Mutations at the interface between a nanobody and a bacterial DUF2442 protein

The target is a bacterial DUF2442 domain-containing protein, possibly one domain of it: MKWDVINVKSIAPLALQVQFADGTVGKVIFESSHLTGVFEALKNPVTFNQFHIDNVAVAWPGDIDLAPDAMYAQIKSHGEWVLR

The starting binder is a nanobody (VHH): QVQLQESGGGLVQAGGSLRLSCAASGRTSSIYYVGWFRKAPGKEREFVAAINWRGGFTYYADSVKGRFAFSRDNAKNTVYLQMNSLKPEDTAVYYCVARENPFLSPRKESRYDYWGQGTQVTVSS

Here is the predicted structure of the unmutated complex.
């Protein structure tokens, strides 16, 4: 799918750059307010830096990931997805 | 509360087709993803397909891609799974699922708040 994530890298604390299958590139930025519930583990920089691609989505250990279709839509519209 | 009711399961020969339906009722405006999981005897429950209720993007498991097609009828709060070119390995109980959380990938069963009762699909060789 065009919104499959094929590459991800760290660009700053709590910030990633992602590339989609159609060549679209954008940023994913976590604000501290989003680091609750399932995402609370990402407060630990060691855990955050274990990001990887699983089932064509950005994922972390502990059953944490981000919906690639939602990410793609935000990045196409705004160049980035800021998670608040 | 959201309630989900599946229909359309049954017995079909290999190579045949079925269309599953899932009618949603209750507070359906809170739903972000609707999908299907299936449970075959002796196997773990597995993801089949999901649709973003708002954006229309559709996810498919690799094993069904190109054979199954997801669609929705907003006026009836109903989603459909058209299953074509059915194989014996598609035999399973199919569960309609729904979720309010917009951030997590729709591929994992732990992410779904609402589950239907299941409908049996049996594909004979």
């Amino acid at each position: 799918m065009k919104w499959d994530v094929i590459n991800v890298k760290s660009i700053a604390p709590l910030a990633l750059q992602v590339q989609f299958a159609d060549g679209t590139v954008g940023k994913v930025i976590f604000e501290s307010s989003h680091l609750t519930g399932v995402f609370e583990a990402l407060k630990n920089p060691v855990t955050f830096n274990q990001f990887h691609i699983d089932n064509v989505a950005v994922a972390w250990p502990g059953d944490i990931d981000l919906a690639p279709d939602a990410m793609y839509a935000q990045i196409k519209s705004h160049g980035e997805w800021v998670l608040r | 509360q959201v309630q989900l009711q599946e229909s359309g399961g049954g017995l079909v020969q290999a190579g045949g087709s079925l269309r599953l339906s899932c009618a949603a009722s209750g507070r359906t405006s809170s739903i972000y993803y609707v999908g299907w999981f299936r449970k075959a005897p002796g196997k773990e429950r597995e993801f089949v397909a999901a649709i973003n209720w708002r954006g229309g993007f559709t996810y498919y498991a690799d094993s069904v891609k190109g054979r199954f097609a997801f669609s929705r009828d907003n006026a009836k709060n109903t989603v459909y799974l058209q299953m074509n070119s059915l194989k014996p390995e598609d035999t399973a109980v199919y569960y309609c699922v729904a979720r309010e959380n917009p951030f997590l990938s729709p591929r994992k069963e732990s992410r779904y708040d609402y589950w239907g009762q299941g409908t049996q699909v049996t594909v004979s060789s």

Numbering runs sequentially along each chain, not by an antibody scheme. The site includes the target's acidic D54, D63, D65 and D69, and a largely hydrophobic patch formed by H34, V38, F39, W81 and L83. The nanobody's CDR3 meets this patch, D63 and D65, while CDR1 and CDR2 gather around D69. All structures and binding effects are computed, not measured, and may be mistaken.

Each candidate is compared with the parent sequence, the best design so far. Mutated residues always belong to the nanobody.

The first candidate carries K108R in CDR3, where lysine forms a salt bridge with the target's D63. The mutation is expected to enhance affinity and enters the parent sequence. Arginine bridges to D54, D63 and D65, probably because its broad guanidinium group can serve several carboxylates at once. Nearby, the nanobody's R111 gives up its salt bridges to D63 and D65 and gains contacts with the target's V38 and G62.

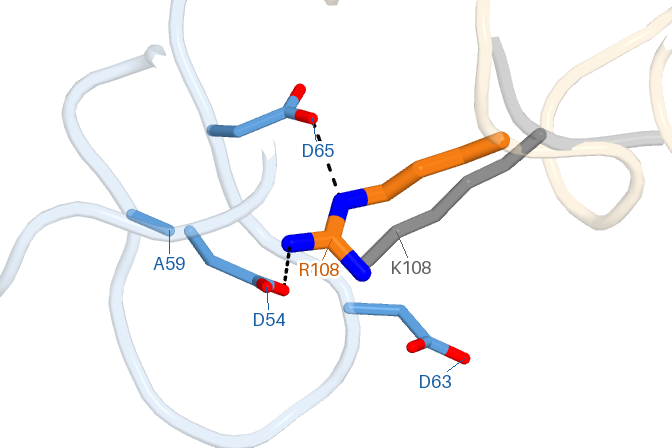
K108R with target residues D54, A59, D63 and D65; the old side chain is gray, the new one orange and the target blue. In every panel, a dashed line is a polar contact in that particular model; the text goes by what most predictions agree on, which may be fewer bonds.

Y32R replaces a CDR1 tyrosine that has no stable contact with the target. This candidate is a better predicted binder and becomes the parent sequence. Arginine makes no lasting contact either, so the contacts do not explain the gain, although added positive charge might suit an acidic target.

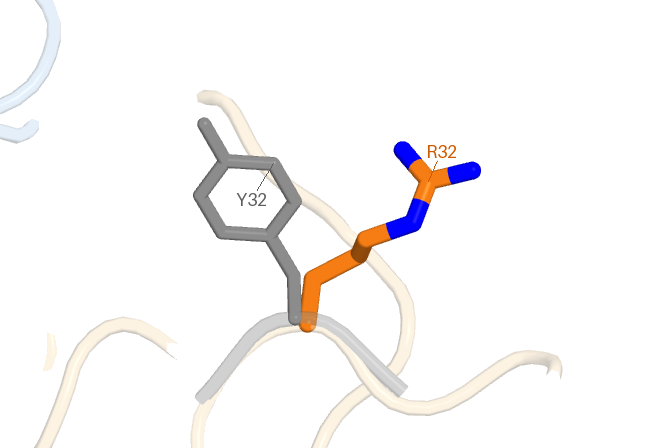
Y32R, with no target residue close enough to be drawn.

R99L, F103Y and R111H come together in CDR3. R99 has no steady partner, F103 rests on the target's H34, F39, W81 and L83 with a backbone hydrogen bond to A67, and R111 touches V38, G62 and D63. The combination is expected to enhance affinity, and all three are carried forward. L99 stays clear of the target, Y103 keeps the phenylalanine's contacts, and H111 bonds to the D63 backbone and lies against D65. The nanobody's S105 also gains a backbone-to-backbone bond with D65. This candidate cannot assign the gain to any one mutation.

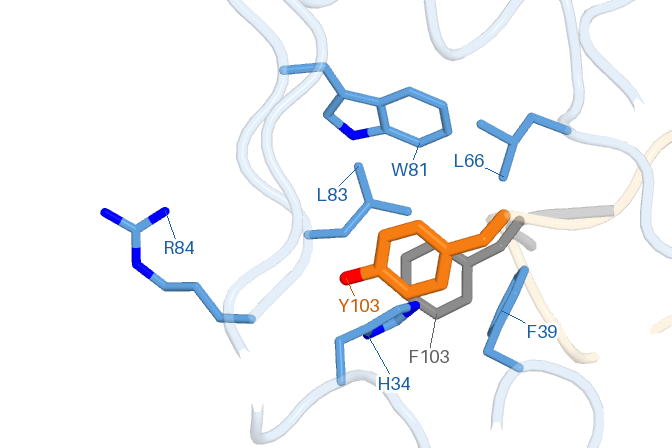
F103Y with target residues H34, F39, L66, W81, L83 and R84.

S105K alters that serine, which sits against the target's D65 and hydrogen-bonds to it through both backbone and side chain. It is expected to reduce affinity sharply and is dropped. No reliable bound arrangement emerges, so the new contacts are unknown. A long, flexible lysine may be unable to reproduce serine's close fit, despite its complementary charge.

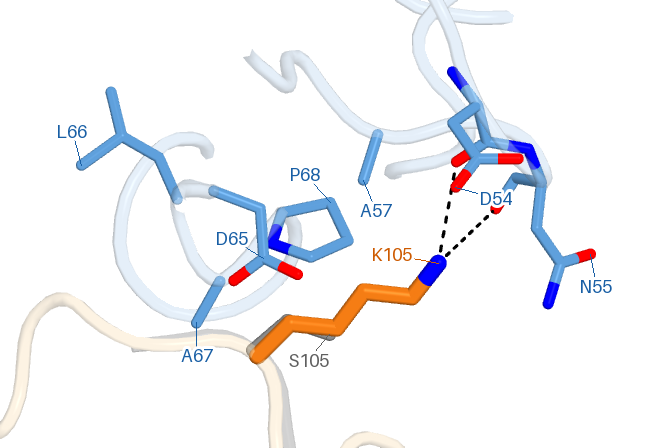
S105K with target residues including N55, D65 and P68.

The next candidate combines Y103R, S105Y and R108T, replacing the ring on the hydrophobic patch, the serine at D65 and the arginine among the aspartates. It is a poorer predicted binder and is set aside. R103 hydrogen-bonds to the target's H34 but loses F39, Y105 spreads over N55, A57, D65 and P68, and T108 bonds to D65 but cannot form salt bridges. Losing those bridges and placing a charge on the patch could both contribute.

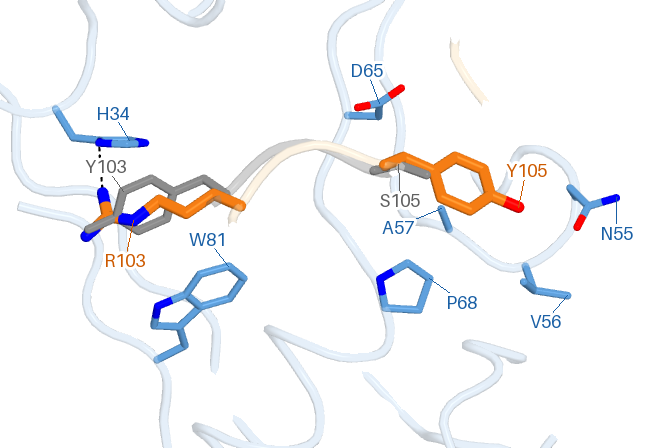
Y103R and S105Y with target residues including H34, N55, D65 and W81.

Y59P, Y103L and S105G change the same ring and serine, along with a CDR2 tyrosine that lies against the target's W3, P68 and D69 and hydrogen-bonds to D69. Together they are expected to reduce affinity, so the parent sequence stands. P59 has no persistent contact, L103 no longer reaches H34, and G105 keeps only a backbone bond to D65. The thinner interface probably accounts for the loss, though the share of each mutation is unknown.

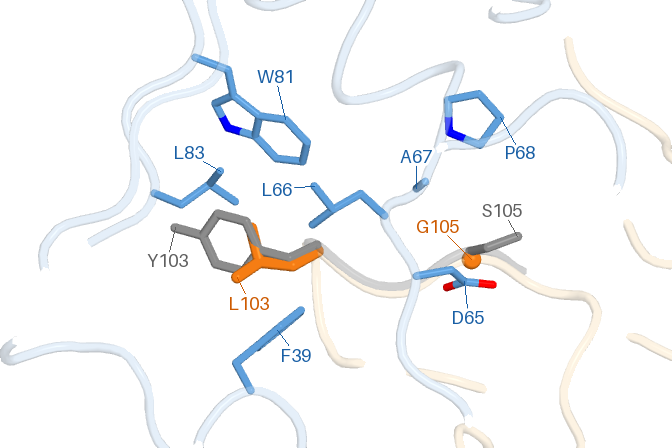
Y103L and S105G with target residues including F39, D65, W81 and L83.

Y103F removes the hydroxyl from the ring that covers the target's H34, F39, W81 and L83. Predicted affinity is essentially unchanged, and the parent sequence keeps tyrosine. Phenylalanine makes the same contacts, so the hydroxyl appears dispensable. This suggests that the earlier three-mutation gain comes from R99L, R111H or both.

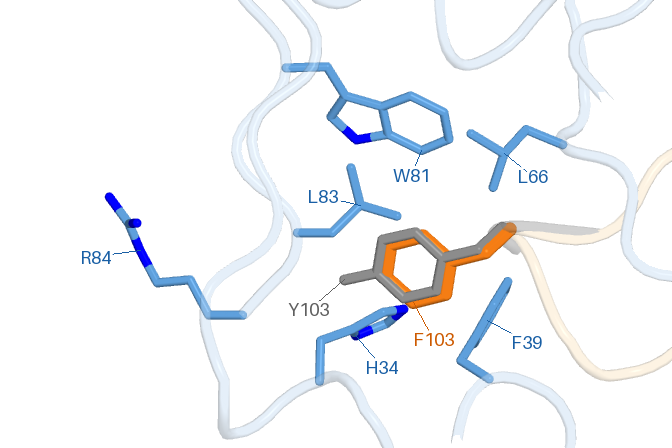
Y103F with target residues H34, F39, L66, W81, L83 and R84.

S105H, R107T and S110H form the next candidate. In the parent sequence, S105 bonds to the target's D65, R107 only grazes D4, N55, V56 and P68, and S110 hydrogen-bonds to D63. The result is a much poorer predicted binder and is not kept. The complex cannot be modelled with confidence. Replacing two small hydrogen-bonding serines with rings may disturb the fit of CDR3, but no single mutation can be blamed.

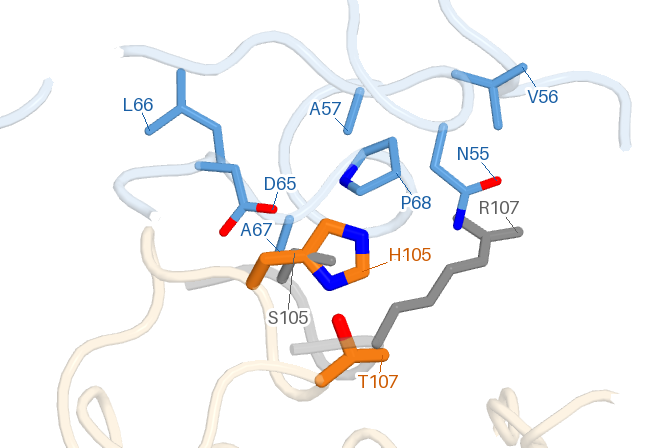
S105H and R107T with target residues including N55, V56, D65 and P68.

Y103H puts an imidazole in place of the tyrosine ring on the target's hydrophobic patch. It is expected to reduce affinity greatly, and tyrosine stays. Histidine touches the same residues and keeps the backbone bond to A67, so the contacts alone do not explain the drop. A smaller, more polar ring may be costly to bury against F39, W81 and L83.

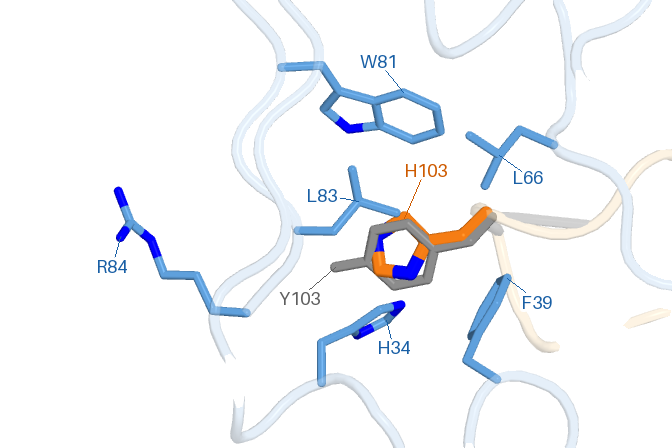
Y103H with target residues H34, F39, L66, W81, L83 and R84.

Y103P exchanges the same tyrosine, with its hold on the patch and A67, for proline. This candidate is a poorer predicted binder and is discarded, although it loses less than the histidine variant. Proline retains the target's H34, W81, L83 and A67 but trades F39 for L66, and the nanobody's Y59 loses W3. Proline is nonpolar but probably too small to cover the patch as a phenyl ring does.

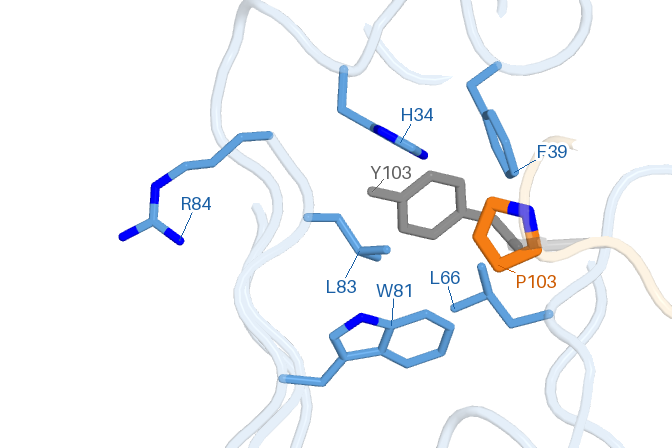
Y103P with target residues H34, F39, L66, W81, L83 and R84.

P102L changes the neighbouring proline, which just brushes the target's A67 and A70. The mutation is expected to reduce affinity and is not adopted. Leucine makes only glancing contact with A70 and W81, while the nanobody's Y59 loses W3 and its H111 loses D65. Proline may matter because it stiffens the loop just before residue 103.

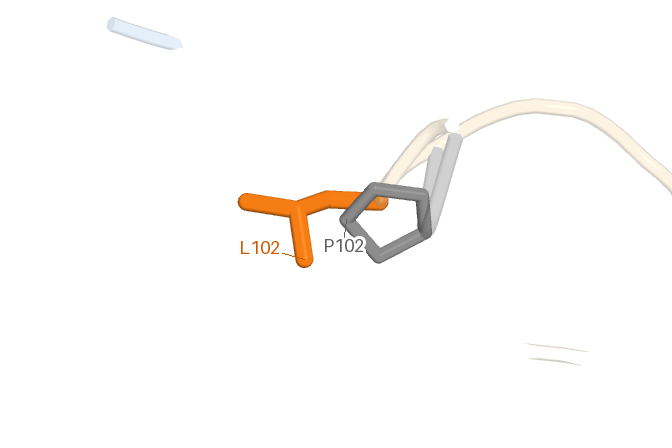
P102L, with no target residue close enough to be drawn.

G56D, S105T and R108K are tested together. G56 in CDR2 has no stable contact, S105 bonds to the target's D65, and R108 bridges D54, D63 and D65. The candidate is a poorer predicted binder, leaving the parent sequence in place. D56 finds no partner, T105 still bonds to D65, and K108 lacks the salt bridge to D63. The nanobody's N52 also loses its bond to D69. The loss agrees with the earlier preference for arginine at 108, but the added acid or the branched threonine could contribute.

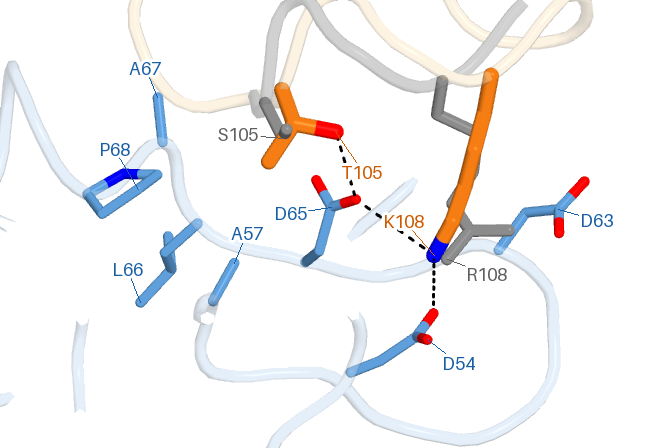
R108K and S105T with target residues including D54, D63 and D65.

L104F enlarges the leucine that lies against the target's V38 and F39. Affinity is expected to fall, so leucine is retained. Phenylalanine touches the same residues, but the nanobody's S105 loses its packing and backbone-to-backbone pairing with D65, and R108 no longer lies against D63. The larger ring probably nudges the adjoining loop out of position.

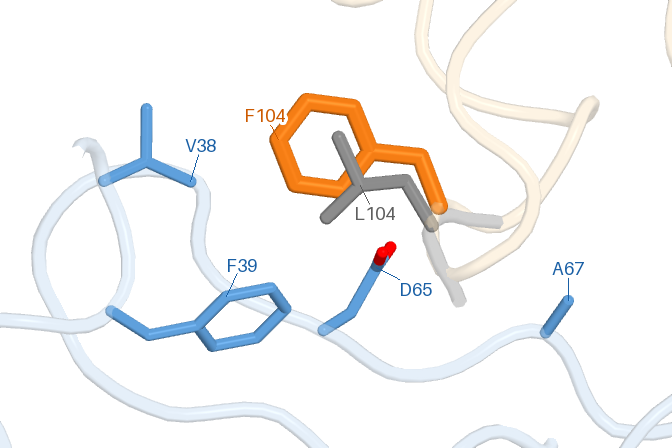
L104F with target residues V38, F39, D65 and A67.

Y33F removes the hydroxyl from a CDR1 tyrosine that rests on the target's A67 and D69 and hydrogen-bonds to D69. This is a far poorer predicted binder and is rejected. Phenylalanine still touches D69 but loses the bond and the A67 contact. The nanobody's N52 also loses its bond to D69, and S105 sits less closely on D65. Unlike the hydroxyl at 103, this one appears to anchor a wider network.

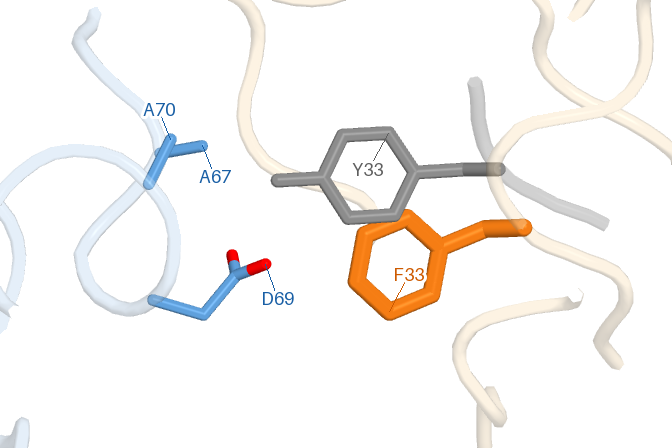
Y33F with target residues A67, D69 and A70.

Y33E replaces the same hydrogen-bonding tyrosine with glutamate. It is expected to reduce affinity markedly and is not carried forward. The packing and the bond disappear, and a negative charge now sits close to the target's D69. Both variants at 33 lack a donor for D69, and glutamate probably adds repulsion.

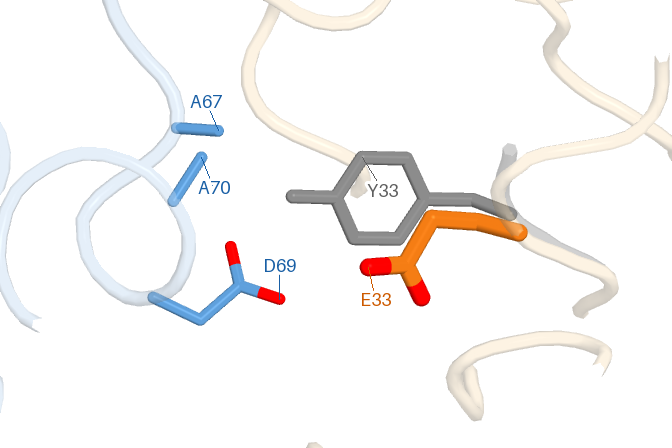
Y33E with target residues A67, D69 and A70.

S105F puts a phenyl ring in place of the serine bonded to the target's D65. The candidate is a poorer predicted binder, and serine remains. Phenylalanine reaches N55, A57, D65 and P68 and keeps a backbone bond to D65, but the side-chain bond is gone. The nanobody's R108 also stops packing against D65, and H111 loses its bond to the D63 backbone. The extra surface apparently does not compensate for a disturbed polar fit.

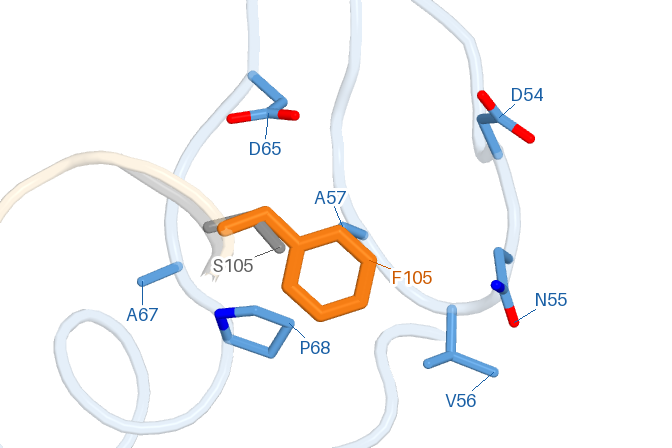
S105F with target residues including N55, A57, D65 and P68.

The best design carries Y32R, R99L, F103Y, K108R and R111H. It is a far better predicted binder than the starting nanobody, with a confidently modelled interface.

Its sequence is: QVQLQESGGGLVQAGGSLRLSCAASGRTSSIRYVGWFRKAPGKEREFVAAINWRGGFTYYADSVKGRFAFSRDNAKNTVYLQMNSLKPEDTAVYYCVALENPYLSPRRESHYDYWGQGTQVTVSS

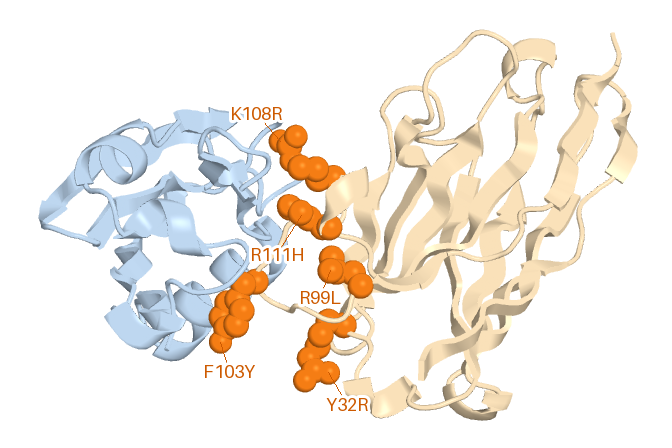
The final complex, with the target pale blue, the nanobody pale orange and the side chains that differ from the start as orange spheres.

Against this target, the predictions favor hydrogen-bond donors and positive charge at the aspartates, and an aromatic ring on the hydrophobic patch. The target's D69 is best served by tyrosine at nanobody position 33, with N52 and Y59 also bonding to it and F57 alongside. The target's D54, D63 and D65 favor arginine at 108 and a small serine at 105, with S110 and H111 supplying further bonds. The patch takes tyrosine or phenylalanine at 103, flanked by proline at 102 and leucine at 104. Arginine at 32 is favored despite making no steady contact, and L99 and H111 are supported only as a pair. The predictions argue against losing the hydroxyl or adding an acid at 33, histidine or proline at 103, a phenyl ring at 104, and long or bulky side chains at 105.